Mutating an antibody Fv against biotin carboxyl carrier protein

The target is the biotin carboxyl carrier protein of an actinomycete acetyl-CoA carboxylase, or possibly one domain of it. The site is a surface of strands and loops where many acidic side chains lie among hydrophobic ones.

Target sequence: MATHEISTPLPGIFYRSPGPGKPPYVSEGDHVDAGQAIGLVEIMKQFSEVKSDVAGVIDEFVVDDLGEVDPGTVIAILTEDQ

Starting Fv: VH: QVQLQESGPGLVKPSETLSLTCTVSGFSVSDHNLHWVRQAPGKGLEWLGVIYPNGNTNYNTPFTSRLTISVDTSKNQFSLKLSSVTAADTAVYYCARSKEGGMDHWGQGTLVTVSS VL: EIVLTQSPDFQSVTPKEKVTITCRASQSVSLRLHWYQQKPDQSPKLLIKHISTLISGIPSRFSGSGSGTDFTLTINSLEAEDAATYYCQQGSNGLYTFGQGTKLEIK

Here is the predicted structure of the unmutated complex.
Amino acid sequence: MATHEISTPLPGIFYRSPGPGKPPYVSEGDHVDAGQAIGLVEIMKQFSEVKSDVAGVIDEFVVDDLGEVDPGTVIAILTEDQ
Amino acid sequence: QVQLQESGPGLVKPSETLSLTCTVSGFSVSDHNLHWVRQAPGKGLEWLGVIYPNGNTNYNTPFTSRLTISVDTSKNQFSLKLSSVTAADTAVYYCARSKEGGMDHWGQGTLVTVSS
Amino acid sequence: EIVLTQSPDFQSVTPKEKVTITCRASQSVSLRLHWYQQKPDQSPKLLIKHISTLISGIPSRFSGSGSGTDFTLTINSLEAEDAATYYCQQGSNGLYTFGQGTKLEIK
């Protein structure tokens, strides 16, 4: 098992949910698949999904809902499947 | 204000189960990763395990067969059970929470002595 | 298991001096490297999260640095209230370990 960081290449505002009042994409402790969306980054009213590039378990979101991010900001930390 | 407080018996007999409860206020047990950490007298900190908001757990390897961490959302509490204790389990036991990093709030700790 | 080895185990220091405590991991660790201060008969207190992010309310004389396997806690201009035991901690693979601790005493 290996620790994996998911980062954003884009600046903006990070969202845990696909829309207001909707449940989060995932939470700490959840398993995710490679390619699975874990949040959104908004820049200038355009939205890009943040996806996991590996399968694993979410250990921690480093940035929470409505958090500001810059390019290269670590969004989440996972334990990668083996 | 965020507070965590451990409670439970201070004396446990060998071979019995150590049972502790952490009562929290200022946050929900459903919103944070929740940890148990212990410290034997005069020794360093030893992490025991974590429970995530979804109820999944990770336990430190030596404790996987003896340790259970669980949550009671209705009472805003989480708990520790450590079975088959010996004198080596004598320690101060802390509960703690983490979100977006390290363990940012800790209980005051409670000494549990394992003795006949 | 990832083992964290701190150096030194113990140091007697004079106020106003710079103190450096190192933490070496047996394997490369991620951003999940944190530093704690523990005074006698007290709970640990988080000082620095994610290698170098100072926790709100912690004096700016504390700083953290490092990457991979080598990490450092620095106290610039030590104060008497900084006498304590310091622990590094990592959480890679969702399993946490602490270093053995570094005790600082005021000379």
């Amino acid at each position: 098992m290996a620790t994996h960081e998911i980062s954003t290449p884009l600046p903006g505002i990070f969202y845990r949910s696909p829309g207001p009042g909707k449940p989060p994409y995932v939470s700490e402790g959840d398993h995710v698949d490679a390619g699975q969306a874990i949040g959104l980054v908004e820049i200038m009213k355009q939205f890009s999904e943040v996806k996991s590039d590996v399968a694993g378990v979410i250990d921690e979101f480093v940035v929470d809902d409505l958090g500001e991010v810059d390019p290269g900001t670590v969004i989440a930390i996972l334990t990668e499947d083996q | 204000q965020v507070q965590l407080q451990e409670s439970g018996p201070g004396l446990v007999k060998p071979s019995e189960t150590l049972s502790l409860t952490c009562t929290v206020s200022g946050f929900s047990v459903s919103d944070h990763n929740l940890h148990w950490v212990r410290q034997a007298p005069g020794k360093g900190l030893e992490w025991l395990g974590v429970i995530y908001p979804n109820g999944n757990t990770n336990y430190n390897t030596p404790f996987t067969s003896r340790l259970t961490i669980s949550v009671d959302t209705s009472k805003n509490q989480f708990s520790l059970k450590l079975s088959s204790v010996t004198a080596a389990d004598t320690a101060v036991y802390y509960c703690a929470r983490s979100k977006e990093g390290g363990m940012d709030h800790w209980g005051q700790g409670t000494l549990v002595t394992v003795s006949s | 298991e990832i083992v964290l080895t701190q150096s030194p185990d113990f140091q007697s220091v004079t106020p106003k001096e710079k103190v450096t405590i190192t933490c070496r991991a047996s394997q490369s660790v991620s951003l999940r490297l944190h530093w704690y201060q523990q005074k006698p008969d007290q709970s640990p207190k988080l000082l620095i999260k994610h290698i170098s992010t100072l926790i709100s309310g912690i004096p700016s004389r504390f700083s953290g640095s490092g990457s991979g396997t080598d990490f450092t806690l620095t106290i610039n201009s030590l104060e008497a209230e900084d006498a304590a035991t310091y622990y590094c901690q990592q959480g890679s693979n969702g399993l946490y370990t602490f270093g053995q601790g570094t005790k600082l005493e005021i000379k």

Every structure and binding effect described here is predicted by computation, not measured. Antibody residues are marked HC for the heavy chain or LC for the light chain, and numbering runs sequentially along each chain.

In the starting model, the first two HC binding loops meet target E28, G29, D30 and D59, while the third reaches E60 and D64. The LC covers the target's N-terminal residues and a patch that includes E60, V62, I77 and T79. Each design is made from, and compared with, the best so far, called the incumbent.

HC N54->I is computed to be unfavorable. The asparagine, in CDR-H2, rests against target G29 and hydrogen bonds to its backbone and to D30. Isoleucine has no side-chain donor or acceptor, so losing those bonds is a likely cause, although the mutant cannot be placed reliably on the target.

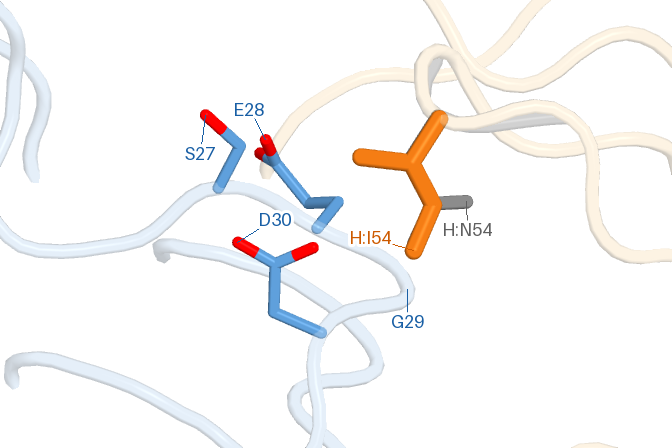
HC N54->I is overlaid on the earlier pose near target S27, E28, G29 and D30, with the old side chain gray, the new one orange and the target residues blue. These views use one predicted model apiece and draw its polar contacts as dashes; the description keeps to bonds found in a majority of the models.

With HC N33->F + HC Y52->H, predicted affinity is much lower. HC N33, in CDR-H1, touches target E28 and hydrogen bonds to the D59 backbone, while HC Y52, in CDR-H2, lies across target E28, G29 and D59. Phenylalanine cannot make that side-chain bond, and histidine offers a smaller ring. No dependable pose emerges, and the two effects cannot be separated.

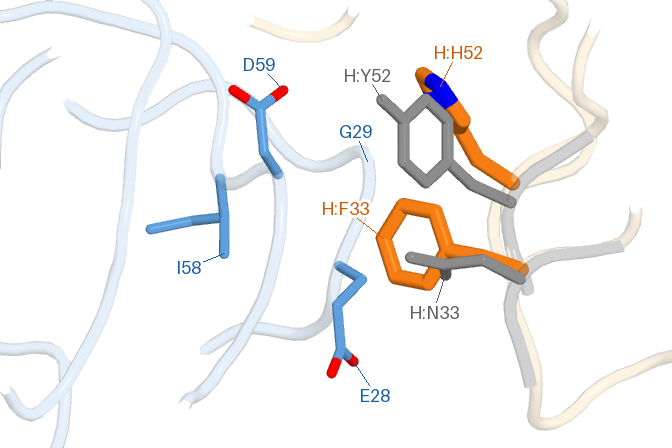
HC N33->F + HC Y52->H is overlaid on the earlier pose beside target E28, G29, I58 and D59.

LC N93->S leaves predicted affinity about the same. This CDR-L3 asparagine contacts target A2 and hydrogen bonds to T3 and T79. Serine still bonds to T3 and trades the other contacts for a bond to the target M1 backbone, apparently an even exchange. The starting design remains the incumbent.

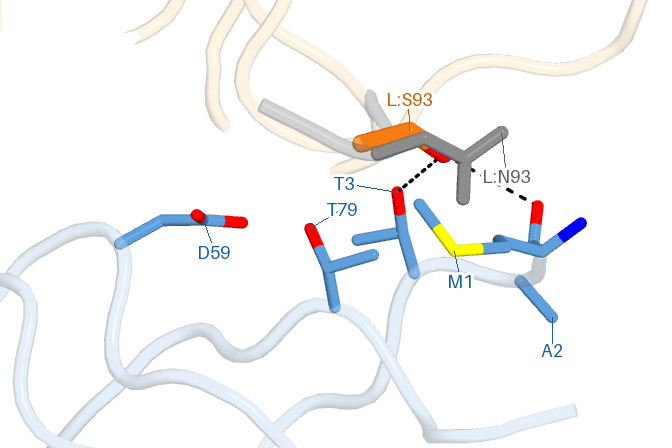
LC N93->S is shown with target M1, A2, T3 and T79.

HC E100->Y is computed to be strongly favorable and gives a new incumbent. The CDR-H3 glutamate hydrogen bonds to the backbone of target D64, but also brings two negative charges together. Tyrosine lies against target F61, V63 and D64 and hydrogen bonds to D64. Less repulsion and broader packing plausibly outweigh the loss of the HC K99 salt bridge to target D64 and the HC G101 backbone bond to target E60.

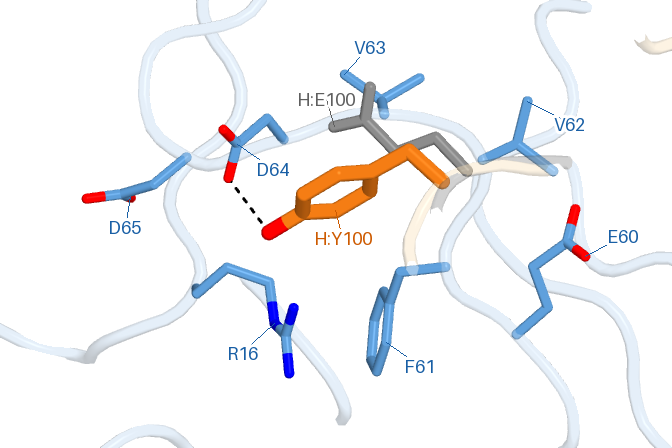
HC E100->Y is shown with target R16 and the stretch from E60 to D65.

Predicted affinity is far lower for HC G101->R + LC R32->G. HC G101 only grazes target E60, whereas LC R32, in CDR-L1, forms salt bridges with target D59 and E60 and leans on E60 and I77. The pair strips away a well-engaged side chain and adds bulk to CDR-H3. Either change could be responsible, and the resulting pose is too uncertain to interpret.

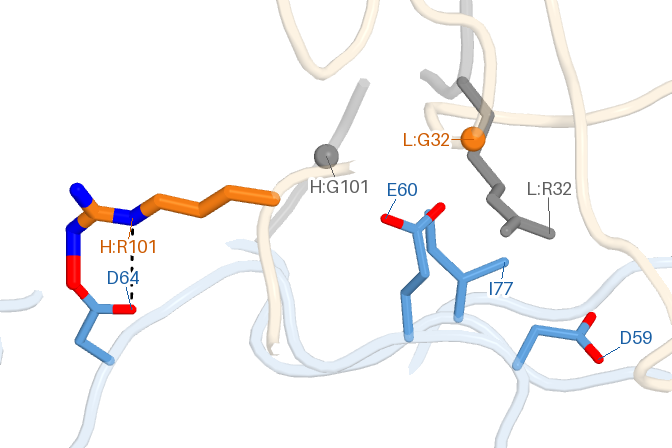
HC G101->R + LC R32->G is shown with target D59, E60, D64 and I77.

HC L34->W is computed to be roughly neutral and is not kept. Neither side chain at this CDR-H1 position makes lasting contact with the target. Nearby, HC N33 loses its bond to the target D59 backbone and HC P53 leaves target E28, at no evident cost.

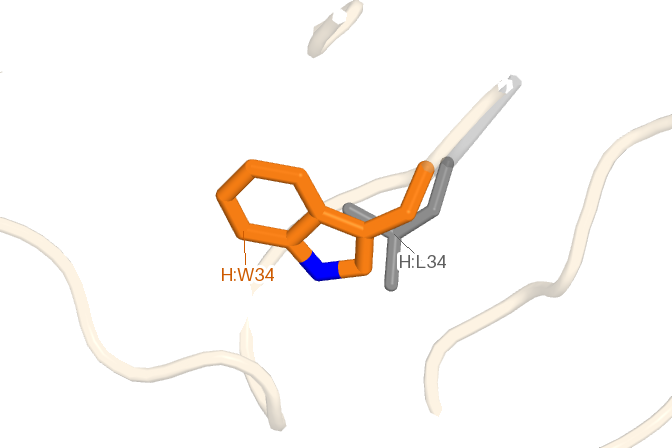
HC L34->W is shown, with no target residue near enough to draw.

LC R32->I gives higher predicted affinity and joins the incumbent. Isoleucine gives up the salt bridges to target D59 and E60 but keeps the packing against E60 and I77. Exposed salt bridges often yield little once desolvation is paid for, so a compact nonpolar group may serve better here. Changes elsewhere may also contribute: HC Y100 gains packing and a hydrogen bond with target R16, and HC N33 switches its bond from target D59 to E28. HC P53 and HC N54 lose some packing.

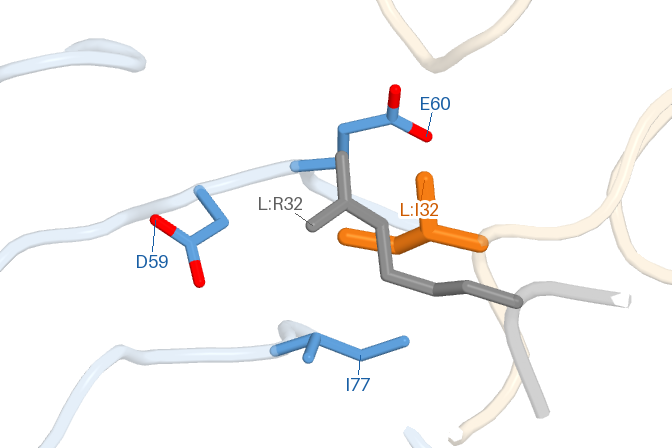
LC R32->I is shown with target D59, E60 and I77.

LC N93->F is computed to be favorable and is carried forward. In the incumbent it replaces, the asparagine only rests against target T79, without its earlier hydrogen bonds. Phenylalanine keeps that contact and extends over target M1 and A2, probably burying more surface with little polar bonding left to sacrifice.

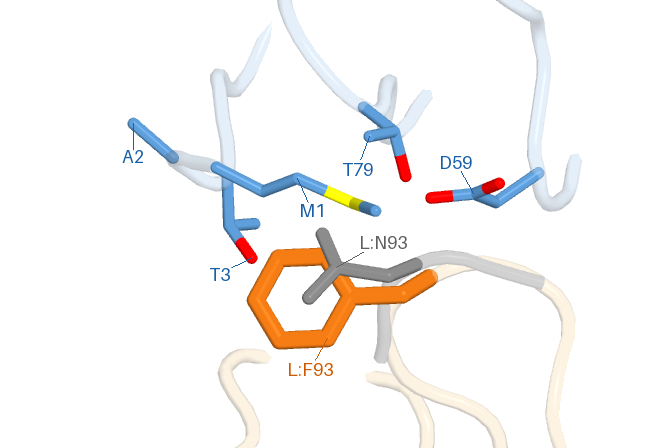
LC N93->F is shown with target M1, A2, T3 and T79.

For LC I32->Y, predicted affinity is much lower. Isoleucine fits against target E60 and I77, while the tyrosine design has no trustworthy pose. A rigid ring may be too broad for a space that accepts isoleucine or a flexible arginine.

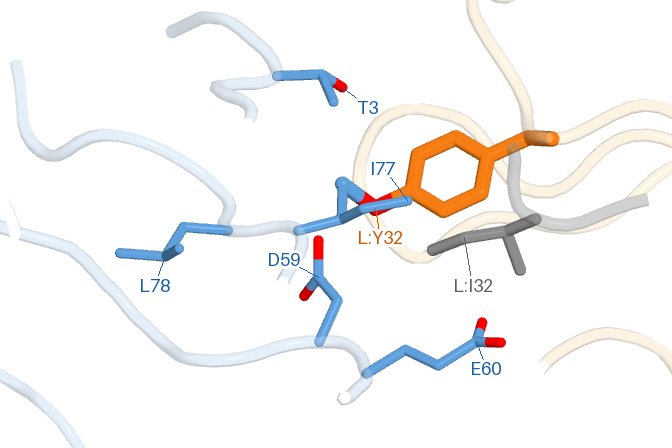
LC I32->Y is shown with target T3, D59, E60, I77 and L78.

HC L34->W + HC Y100->E has higher predicted affinity, and both mutations enter the incumbent. HC W34 still makes no stable target contact. The restored HC E100 keeps the tyrosine's backbone bond to target E28 and its packing against F61 and D64, but replaces a hydrogen bond and packing at target R16 with a salt bridge. It again sits near the negative charge of D64. The starting glutamate has no such bridge, which may explain why the same residue fares differently now. HC L34->W alone is neutral in an earlier background, but neither mutation is isolated in this one, so the gain belongs to the pair.

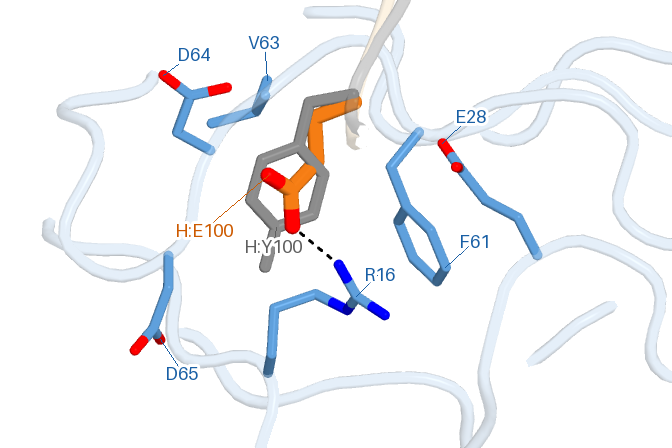
HC Y100->E is shown with target R16, E28, F61 and D64.

LC I32->D is computed to be strongly unfavorable. It removes the nonpolar contact with target E60 and I77 and would put a carboxylate beside target D59 and E60. Repulsion is a reasonable inference, though no reliable pose is available to support it.

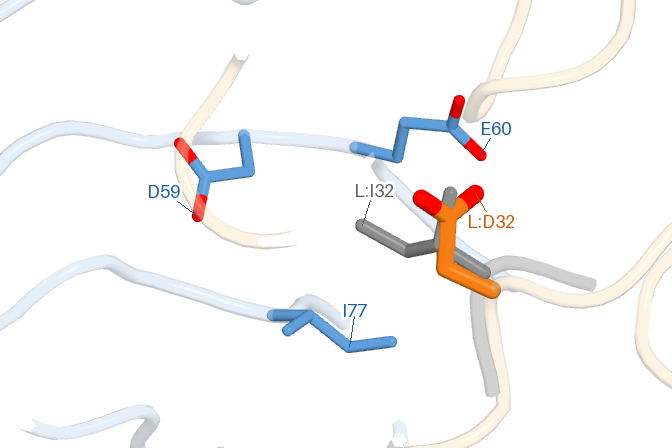
LC I32->D is overlaid on the earlier pose beside target D59, E60 and I77.

Predicted affinity is far lower with HC Y52->E. The tyrosine covers target E28 and G29. Glutamate would replace its flat ring with a negative charge next to E28, probably a poor match, although its actual placement is unresolved.

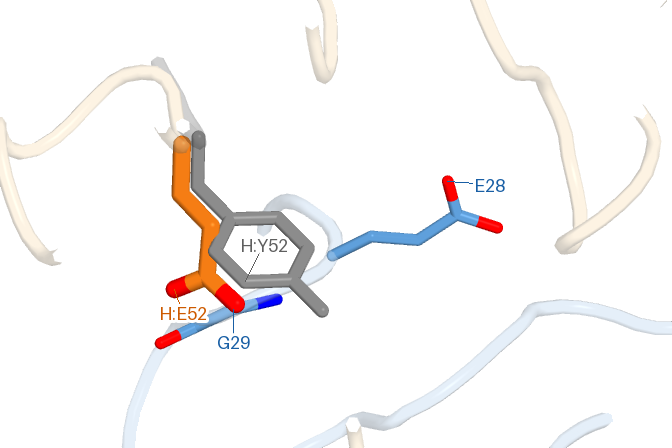
HC Y52->E is overlaid on the earlier pose beside target E28 and G29.

HC Y52->N + HC G101->Y is computed to be highly unfavorable. HC N52 exchanges ring packing for hydrogen bonds to the target E28 backbone and D30. HC Y101 meets target D64, where glycine only brushes E28, E60 and F61. HC P53 and HC N56 gain contacts, while HC N54 loses its bond to target G29 and LC S30 its bond to target E5. The new bonds may be a poor substitute for the ring, or CDR-H3 may need its glycine; this design cannot distinguish the two.

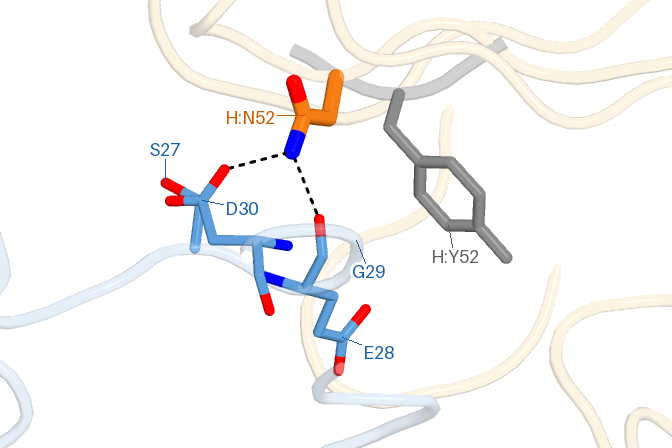
HC Y52->N is shown with target S27, E28, G29 and D30.

With HC N54->D, predicted affinity is lower. Aspartate has nearly the shape of asparagine, but loses the hydrogen bonds to target G29 and D30 and sets a negative charge beside D30. Contacts also shift elsewhere on both chains. Taken with the isoleucine result, this suggests that the position needs a neutral hydrogen-bond donor.

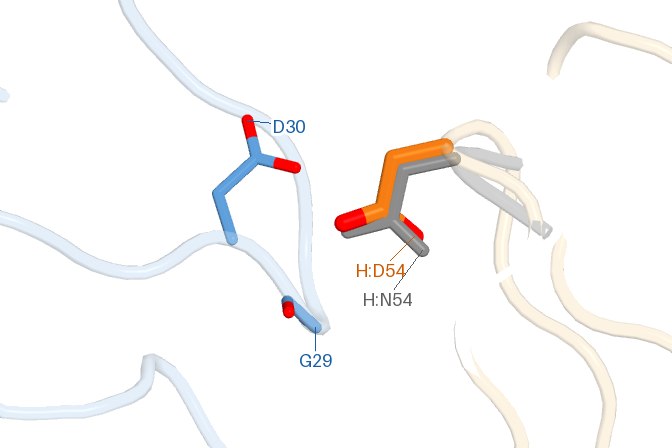
HC N54->D is shown with target G29 and D30.

LC I32->W is computed to be very unfavorable. The contact of isoleucine with target E60 and I77 gives way to a complex that cannot be modelled with confidence. As with tyrosine, crowding by a large ring is a plausible reason.

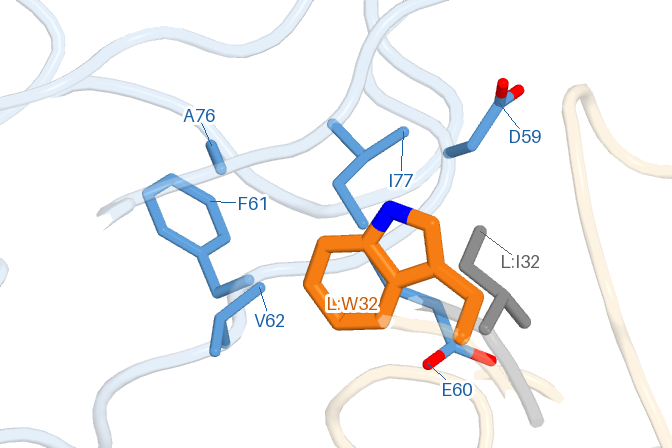
LC I32->W is overlaid on the earlier pose among target D59, E60, F61, V62, A76 and I77.

Predicted affinity is essentially unchanged by HC K99->L, so the incumbent stands. This CDR-H3 lysine now only skims target R16 and E28, and leucine only skims E28, so there seems little to gain or lose.

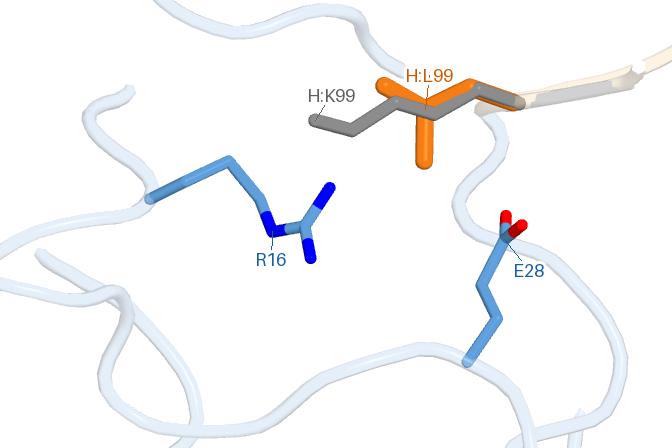
HC K99->L is shown with target R16 and E28.

The best design overall is HC L34->W + LC R32->I + LC N93->F, with HC position 100 back at its original glutamate. Its predicted affinity is much higher than that of the start, and its interface is modelled with confidence.

Final Fv: VH: QVQLQESGPGLVKPSETLSLTCTVSGFSVSDHNWHWVRQAPGKGLEWLGVIYPNGNTNYNTPFTSRLTISVDTSKNQFSLKLSSVTAADTAVYYCARSKEGGMDHWGQGTLVTVSS VL: EIVLTQSPDFQSVTPKEKVTITCRASQSVSLILHWYQQKPDQSPKLLIKHISTLISGIPSRFSGSGSGTDFTLTINSLEAEDAATYYCQQGSFGLYTFGQGTKLEIK

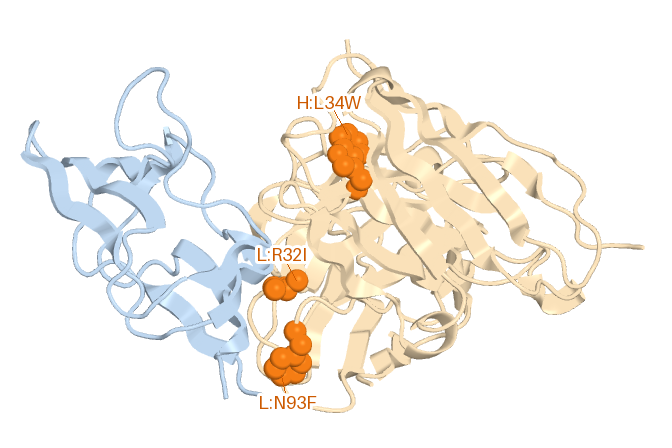
The whole final complex is shown with the target pale blue, the binder pale orange and the side chains that differ from the start as orange spheres.

On the LC, the predictions favor nonpolar packing of a suitable size: a compact aliphatic residue at position 32 against target E60 and I77, and an aromatic one at position 93 over target M1, A2 and T79. Around these, LC L31 covers target V62, V74 and I77; LC H34, H50 and Y96 hydrogen bond to target E60; and LC K49 pairs with target D64. These supporting residues are untested by mutation.

On the HC, they favor tyrosine at position 52 over target E28 and G29, and asparagines at 33 and 54 for hydrogen bonding, though 33 is changed only in a pair. HC position 100 does well with tyrosine in the starting context, and with glutamate when it reaches target R16 in a design that also carries HC W34. The predictions argue against acids at HC 52, HC 54 or LC 32, all near target carboxylates, against isoleucine at HC 54, and against large rings at LC 32. Bulky replacements for HC G101 are also suspect, though seen only alongside other mutations.